Mutating a nanobody against a Domibacillus DUF3942 protein

The target is a DUF3942 domain-containing protein from Domibacillus, possibly a single domain of it: MEEWKSLLVERVSNIITSKRTTNFEEAALLFEMRFNMLTTEIVEKDASVIKIDRYDGKGASFSILHYQLDLLKTDKAIEVRIGTESNLETIAEVRFENGFAVVEVNTVNKKHYLSEKSIDALFKKAFSVLTKE

The starting binder is a nanobody of 121 residues: QVQLVESGGGLVQPGGSLRLSCAASGIISRNYLMGWYRQAPGKQRELVARSNIYGITYYADSVKGRFTISRDNDKSTVYLQMNSLKPEDTAVYYCNIIEFSSPVFRPTHSWGQGTQVTVSS

Co-folded model of the target and the binder:
Amino acid sequence: MEEWKSLLVERVSNIITSKRTTNFEEAALLFEMRFNMLTTEIVEKDASVIKIDRYDGKGASFSILHYQLDLLKTDKAIEVRIGTESNLETIAEVRFENGFAVVEVNTVNKKHYLSEKSIDALFKKAFSVLTKE
Amino acid sequence: QVQLVESGGGLVQPGGSLRLSCAASGIISRNYLMGWYRQAPGKQRELVARSNIYGITYYADSVKGRFTISRDNDKSTVYLQMNSLKPEDTAVYYCNIIEFSSPVFRPTHSWGQGTQVTVSS
Repeated sequence: MEEWKSLLVERVSNIITSKRTTNFEEAALLFEMRFNMLTTEIVEKDASVIKIDRYDGKGASFSILHYQLDLLKTDKAIEVRIGTESNLETIAEVRFENGFAVVEVNTVNKKHYLSEKSIDALFKKAFSVLTKE
Repeated sequence: QVQLVESGGGLVQPGGSLRLSCAASGIISRNYLMGWYRQAPGKQRELVARSNIYGITYYADSVKGRFTISRDNDKSTVYLQMNSLKPEDTAVYYCNIIEFSSPVFRPTHSWGQGTQVTVSS
């Protein structure tokens, strides 16, 4: 019975985060904080394999070894690209619609609020190659 | 409440150097960002440099190679070494802390009062 309340809190929190995220810089900051949490233990072992780049108002890049997730601001959206520096693929877009930041995954035509959960899913997709045997 | 104590601003000739310091107290989060923003007259406040607690740093393109951010986590203090200063670096420099909380993913900014840096002949 705690599950229903936990789900309610999660869903409302996602909506609040989405509504508070109004531009590229705020979105990039949310990605950065999730990336920092994801990589805490890796940085403790060897910080040199982790890289963050920011291009004020236009782009951000989050790398583990040679794999990366990039954010690119365009006229209409923020493109989320993953892969390697020389071979990036757009997998989703962040758009600002009706006062909310939403993530649309290119191949499924589904929209989600931009949130901790949706950002973690994008990082999982970007770095899952490193977890496969 | 996070409290920020800034120092190190001033007047300097082009090509000179300054070192800014910012000591923070009252930080609750274990994972926070410390850094520097600046605002020149008539312009929007912009990021200059930022560091996480593990020493991952990044810089605005306009200062790369000239400015170095460093931090002392034991003292919750961040430094900005500014070398090869140019007139376009003239601005009020603000120390900034960004904390995150859970379950609500919300960055919370704390700002210093700012310190003036003037680069002029």

Residues are numbered sequentially along each chain, without an antibody numbering scheme. All structures here are predicted, and every binding verdict is computed from them rather than measured.

The site is mostly helical, with a strand along one side. The nanobody's CDR3 loop lies against target L29, L30 and M33 and reaches T17, R20 and E116. Its CDR2 loop covers target T40, V43, I50 and I52 and meets the charged pair E32 and R54, while CDR1 touches target M33. Each mutant is made from the incumbent, the best design so far, and its mutations are kept only if it outranks that design. Mutations always refer to the binder.

Introduce N31G and Y58F, and you get a large decline in predicted binding. N31, in CDR1, only grazes target M37 and T40, but Y58, in CDR2, lies against target E32, I52 and R54 and hydrogen-bonds to both charged residues. The mutant has no reliable docked structure. Phenylalanine lacks the hydroxyl, a plausible cause, although glycine could also loosen CDR1.

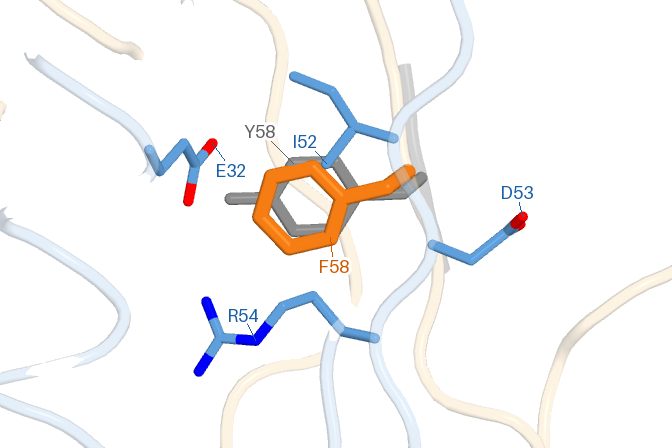
Y58F beside target E32, I52, D53 and R54, with the old side chain gray, the new one orange and the target's residues blue. The close-ups each come from a single predicted structure, whose polar contacts are dashed; the description keeps to bonds found in a majority of the models.

For F105K, the computed verdict is much weaker binding. The CDR3 phenylalanine rests against target T17, L30, M33, R34 and E116, and with lysine the nanobody cannot be placed with confidence. In this design the ring probably provides nonpolar contact that a slender, charged side chain cannot replace.

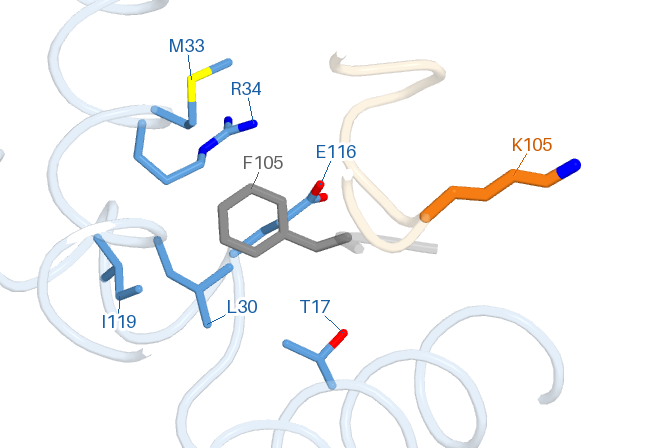
F105K, laid onto the earlier design's pose, with target T17, L30, M33, R34 and E116.

The complex with the Y58H and V104A mutant is predicted to be far weaker than the incumbent's. V104, in CDR3, makes only glancing contact with target S13, I16 and R20. Histidine at 58 can hydrogen-bond but is shorter than tyrosine, so it may fail to span target E32 and R54. No dependable model emerges to check this.

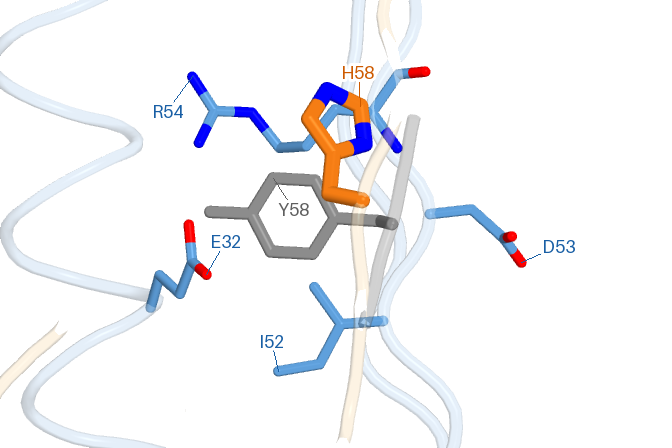
Y58H with target E32, I52, D53 and R54.

Make Y54I and R106Y, and predicted binding stays about the same. In CDR2, isoleucine keeps the tyrosine's contacts with target T40 and V43 but loses E44. In CDR3, tyrosine still leans on target R20, without the arginine's like charge, while binder F105 loses target T17. Either the changes offset each other or neither original side chain is essential. The incumbent stays.

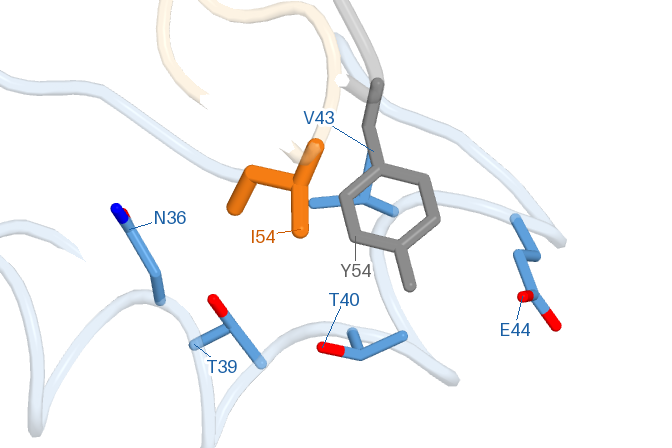
Y54I with target N36, T39, T40, V43 and E44.

With I98L and S101I, both in CDR3, the call is a steep drop in modelled binding. I98 sits against target L29, whereas S101 has no consistent partner. The mutant's placement is uncertain, and the contacts do not explain why. Altered branching at 98 or a greasy residue at 101 might reshape the loop.

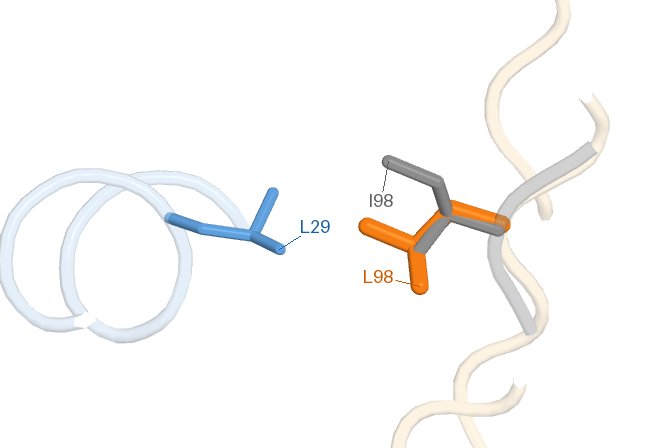
I98L, laid onto the earlier design's pose, with target L29.

The mutant carrying R50L and I56V is expected to bind much less tightly. In CDR2, R50 forms a salt bridge with target E32, though it also lies near the positive target R54, and I56 nestles against target V43, I50 and I52. No convincing complex is found. Leucine removes the charge and valine shortens a hydrophobic contact, so either could be responsible.

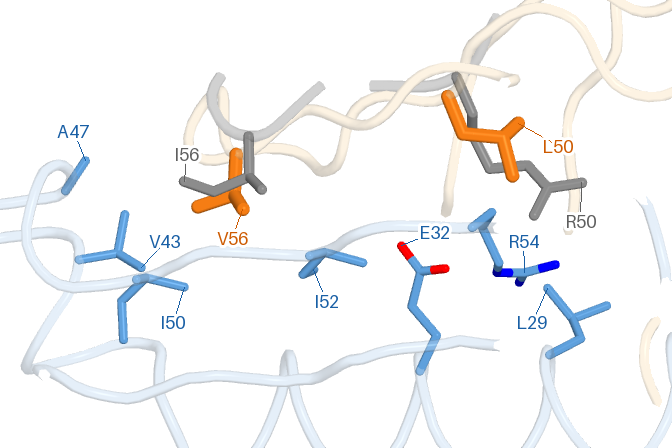
I56V and R50L with target E32, V43, I50, I52 and R54.

Combine R50N with Y58S, and predicted binding falls sharply, again without a trustworthy structure. Both original side chains bond to target E32. Their replacements are polar but short, which suggests that polarity is of little use here without reach.

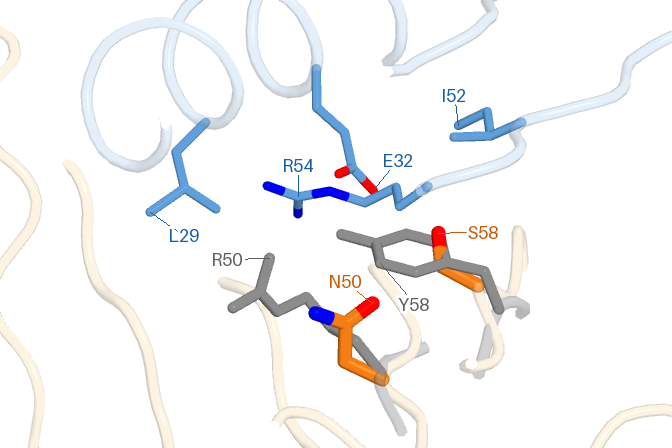
Y58S and R50N with target L29, E32, I52 and R54.

For Y54D, the computed result is far weaker binding. The tyrosine's contacts with target T40, V43 and E44 give way to an unresolved binding mode. Since isoleucine was tolerated alongside R106Y, losing the ring seems an insufficient explanation. More likely, a negative charge is unwelcome beside a valine and a glutamate.

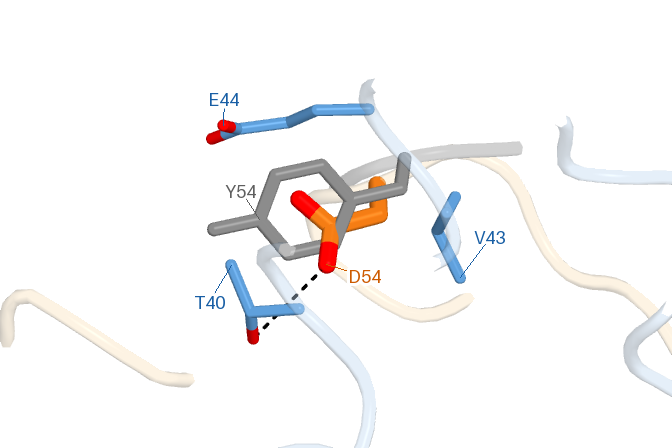
Y54D with target T40, V43 and E44.

The complex with the R50V and I98L mutant is modelled as much weaker, and its geometry is unreliable. Valine cannot make the salt bridge to target E32, and leucine changes the shape offered to target L29. Both positions have now appeared in several poor mutants, but never alone, so the blame remains unassigned.

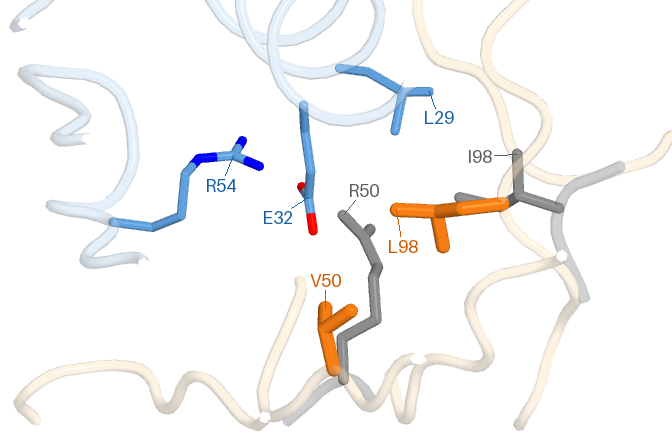
R50V and I98L, laid onto the earlier design's pose, with target L29, E32 and R54.

Introduce P107L, and you get an improvement in predicted binding. The CDR3 proline touches only target L29, while leucine reaches E26 as well. Elsewhere, binder N52 meets target N36, binder Y54 hydrogen-bonds to target T40, and binder S102 hydrogen-bonds to target E116, which binder F105 leaves. Leucine probably adds nonpolar contact and frees the backbone to settle differently. This mutant becomes the incumbent.

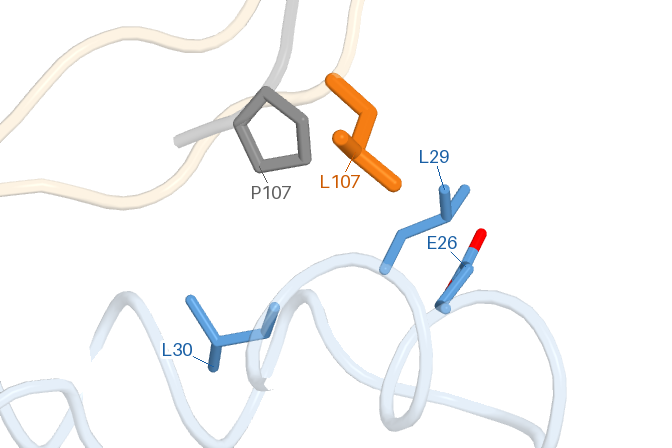
P107L with target E26, L29 and L30.

With Y58W and R106V, the verdict is a large loss of predicted affinity. In the incumbent, Y58 hydrogen-bonds to target E32 and lies against I52 and R54. Valine at 106 removes a like charge near target R20, yet no credible complex results. Tryptophan may be too bulky and lacks the hydroxyl, though valine could also disturb CDR3.

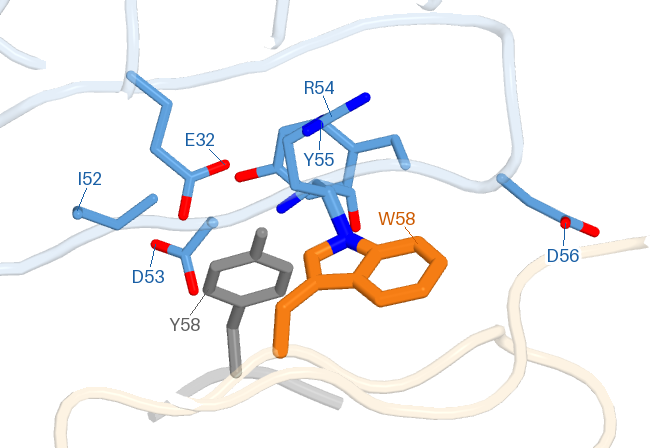
Y58W with target E32, I52, D53 and R54.

The mutant with I98Y and F105Y is predicted to bind far less tightly. I98 touches target L29, and F105 now rests on target T17 and L30, with backbone hydrogen bonds to T17 and R20. Where the mutant sits is unclear. A large ring at 98 could crowd the helix, or the added hydroxyl at 105 could lack a partner.

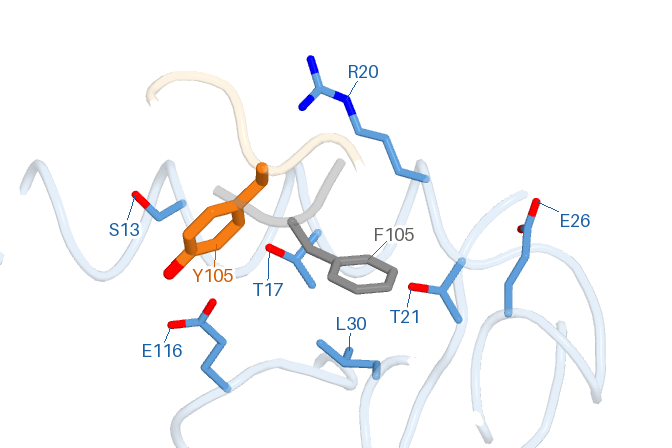
F105Y, laid onto the earlier design's pose, with target T17, R20, L30 and E116.

Put in I56W and L107E, and expected binding declines steeply, leaving no well-defined complex. Tryptophan may overfill the isoleucine's place against target V43, I50 and I52. Glutamate brings a negative charge to where leucine touches target E26 and L29, so repulsion is another candidate.

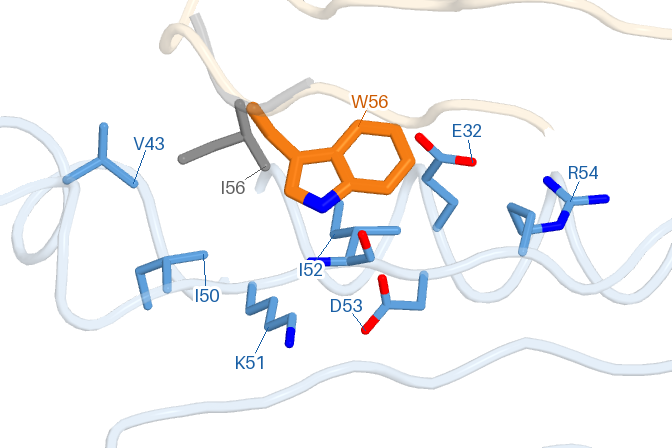
I56W, laid onto the earlier design's pose, with target V43, I50, I52 and R54.

For Y32H with L107K, the computed call is much weaker binding. Y32, in CDR1, has no lasting target contact. Lysine at 107 might seem to complement target E26, but the nanobody finds no firm placement. The charge may sit badly against target L29, or Y32 may support the binder's own loops.

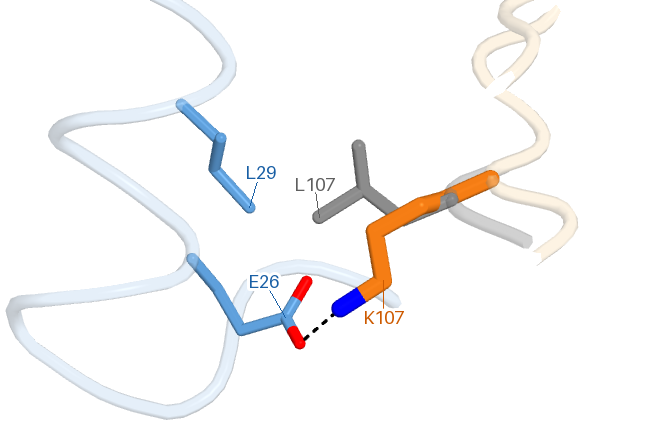
L107K with target E26 and L29.

The complex with the Y59N and L107R mutant is predicted to be far weaker. Position 59, in CDR2, just brushes target R54 before and after. Arginine keeps the contact with target L29 and adds hydrogen bonds to T21 and the backbones of R20 and E26, so the contacts alone do not explain the loss. All three charged residues tried at 107 belong to poor double mutants, hinting that removing water from a charge here costs too much.

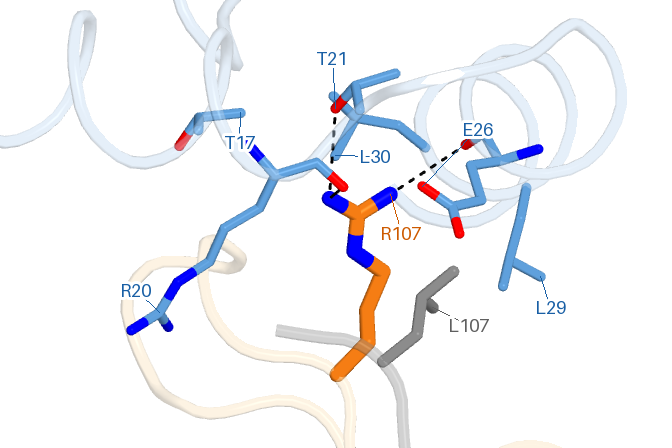
L107R with target R20, T21, E26 and L29.

Introduce F100Y and F105K, and predicted binding improves. F100, in CDR3, touches only target M33, whereas tyrosine also covers L30 and hydrogen-bonds to E116. Lysine gives up the ring's contacts with target T17 and L30, keeps the backbone bond to R20 and forms a salt bridge with E116. Binder I98 and L107 gain target M33, while binder V104 trades target I16 for a backbone bond to R20.

F105K alone fared badly in the starting design. Here Y100 may take over the nonpolar work at target L30, leaving lysine free to pair with E116, although L107 also distinguishes the two settings. Both mutations pass into the new incumbent.

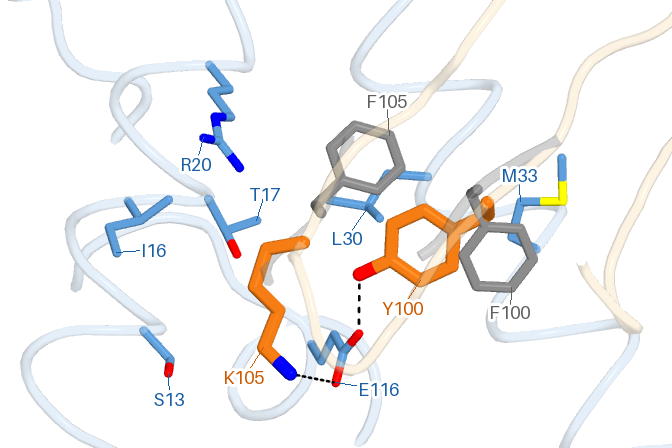
F105K and F100Y with target T17, R20, L30, M33 and E116.

With N31Y and K105F, the call is a large fall in modelled binding. N31 touches target M33 and hydrogen-bonds to its backbone, but tyrosine shifts to M37. Phenylalanine returns to target T17 and L30, at the cost of the E116 salt bridge and the R20 backbone bond. Binder Y100 moves from target E116 toward R34 and M37, and binder V104 also loses its bond to R20. The lost polar links probably outweigh the new packing, though the two mutations cannot be separated.

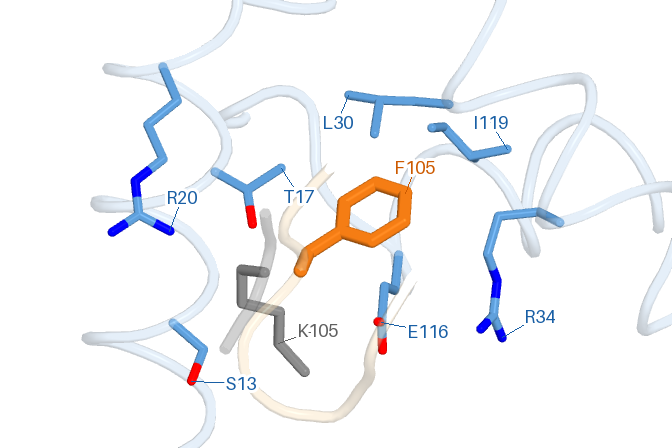
K105F with target T17, R20, L30, R34 and E116.

The mutant carrying I53S and Y54N is predicted to bind more tightly than the incumbent. Position 53, in CDR2, makes no stable target contact in either form. Asparagine at 54 retains the tyrosine's packing against target T40 and V43 and its hydrogen bond to T40, and adds one to the backbone of N36. Binder N31 also gains a bond to target N36. A compact, neutral amide seems to suit this helix, though serine may contribute indirectly. Both mutations are kept.

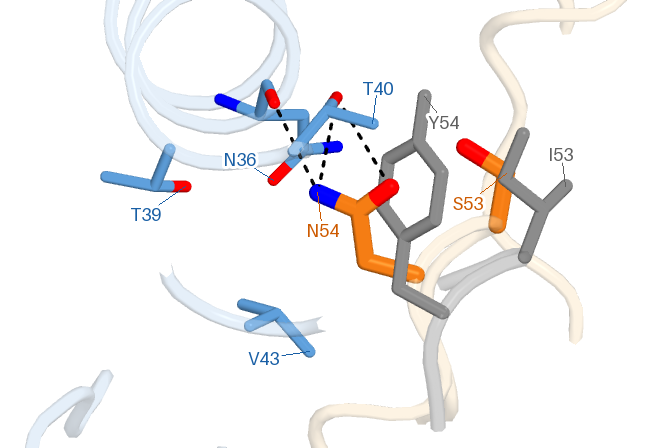
Y54N and I53S with target N36, T39, T40 and V43.

The best design overall carries I53S, Y54N, F100Y, F105K and P107L, and is predicted to bind far better than the start, with a confidently modelled interface: QVQLVESGGGLVQPGGSLRLSCAASGIISRNYLMGWYRQAPGKQRELVARSNSNGITYYADSVKGRFTISRDNDKSTVYLQMNSLKPEDTAVYYCNIIEYSSPVKRLTHSWGQGTQVTVSS

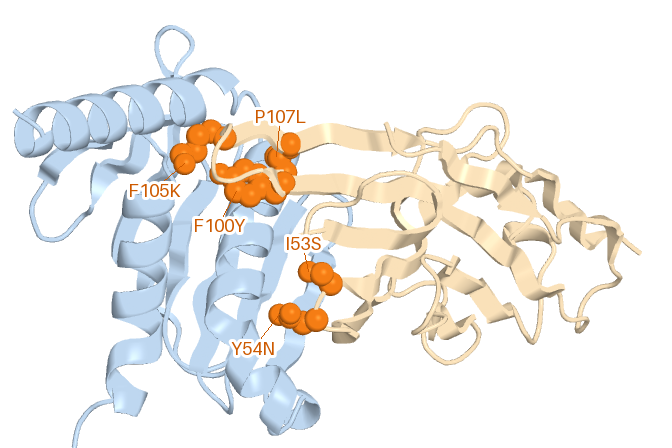
The final complex, with the target pale blue, the binder pale orange and side chains that differ from the start shown as orange spheres.

Against this target, the predictions favor nonpolar cover over L29, L30 and M33, supplied by binder L33, I98, Y100 and L107, and a moderately sized hydrophobe, binder I56, against target V43, I50 and I52. Around these patches they favor well-placed polar groups: binder Y100, S102 and K105 at target E116, the CDR3 backbone at target R20, and binder asparagines 31, 52 and 54 at target N36, with N54 also reaching T40. Binder Y58, bonded to target E32, is worth keeping. So is binder R50, although its salt bridge is absent from the final model, and the evidence for both comes only from double mutants.

The predictions disfavor aspartate at binder position 54 and, less certainly, charge at 107 or changes of shape at 56 and 98. They favor lysine at 105 only in context, with Y100 and L107 alongside it.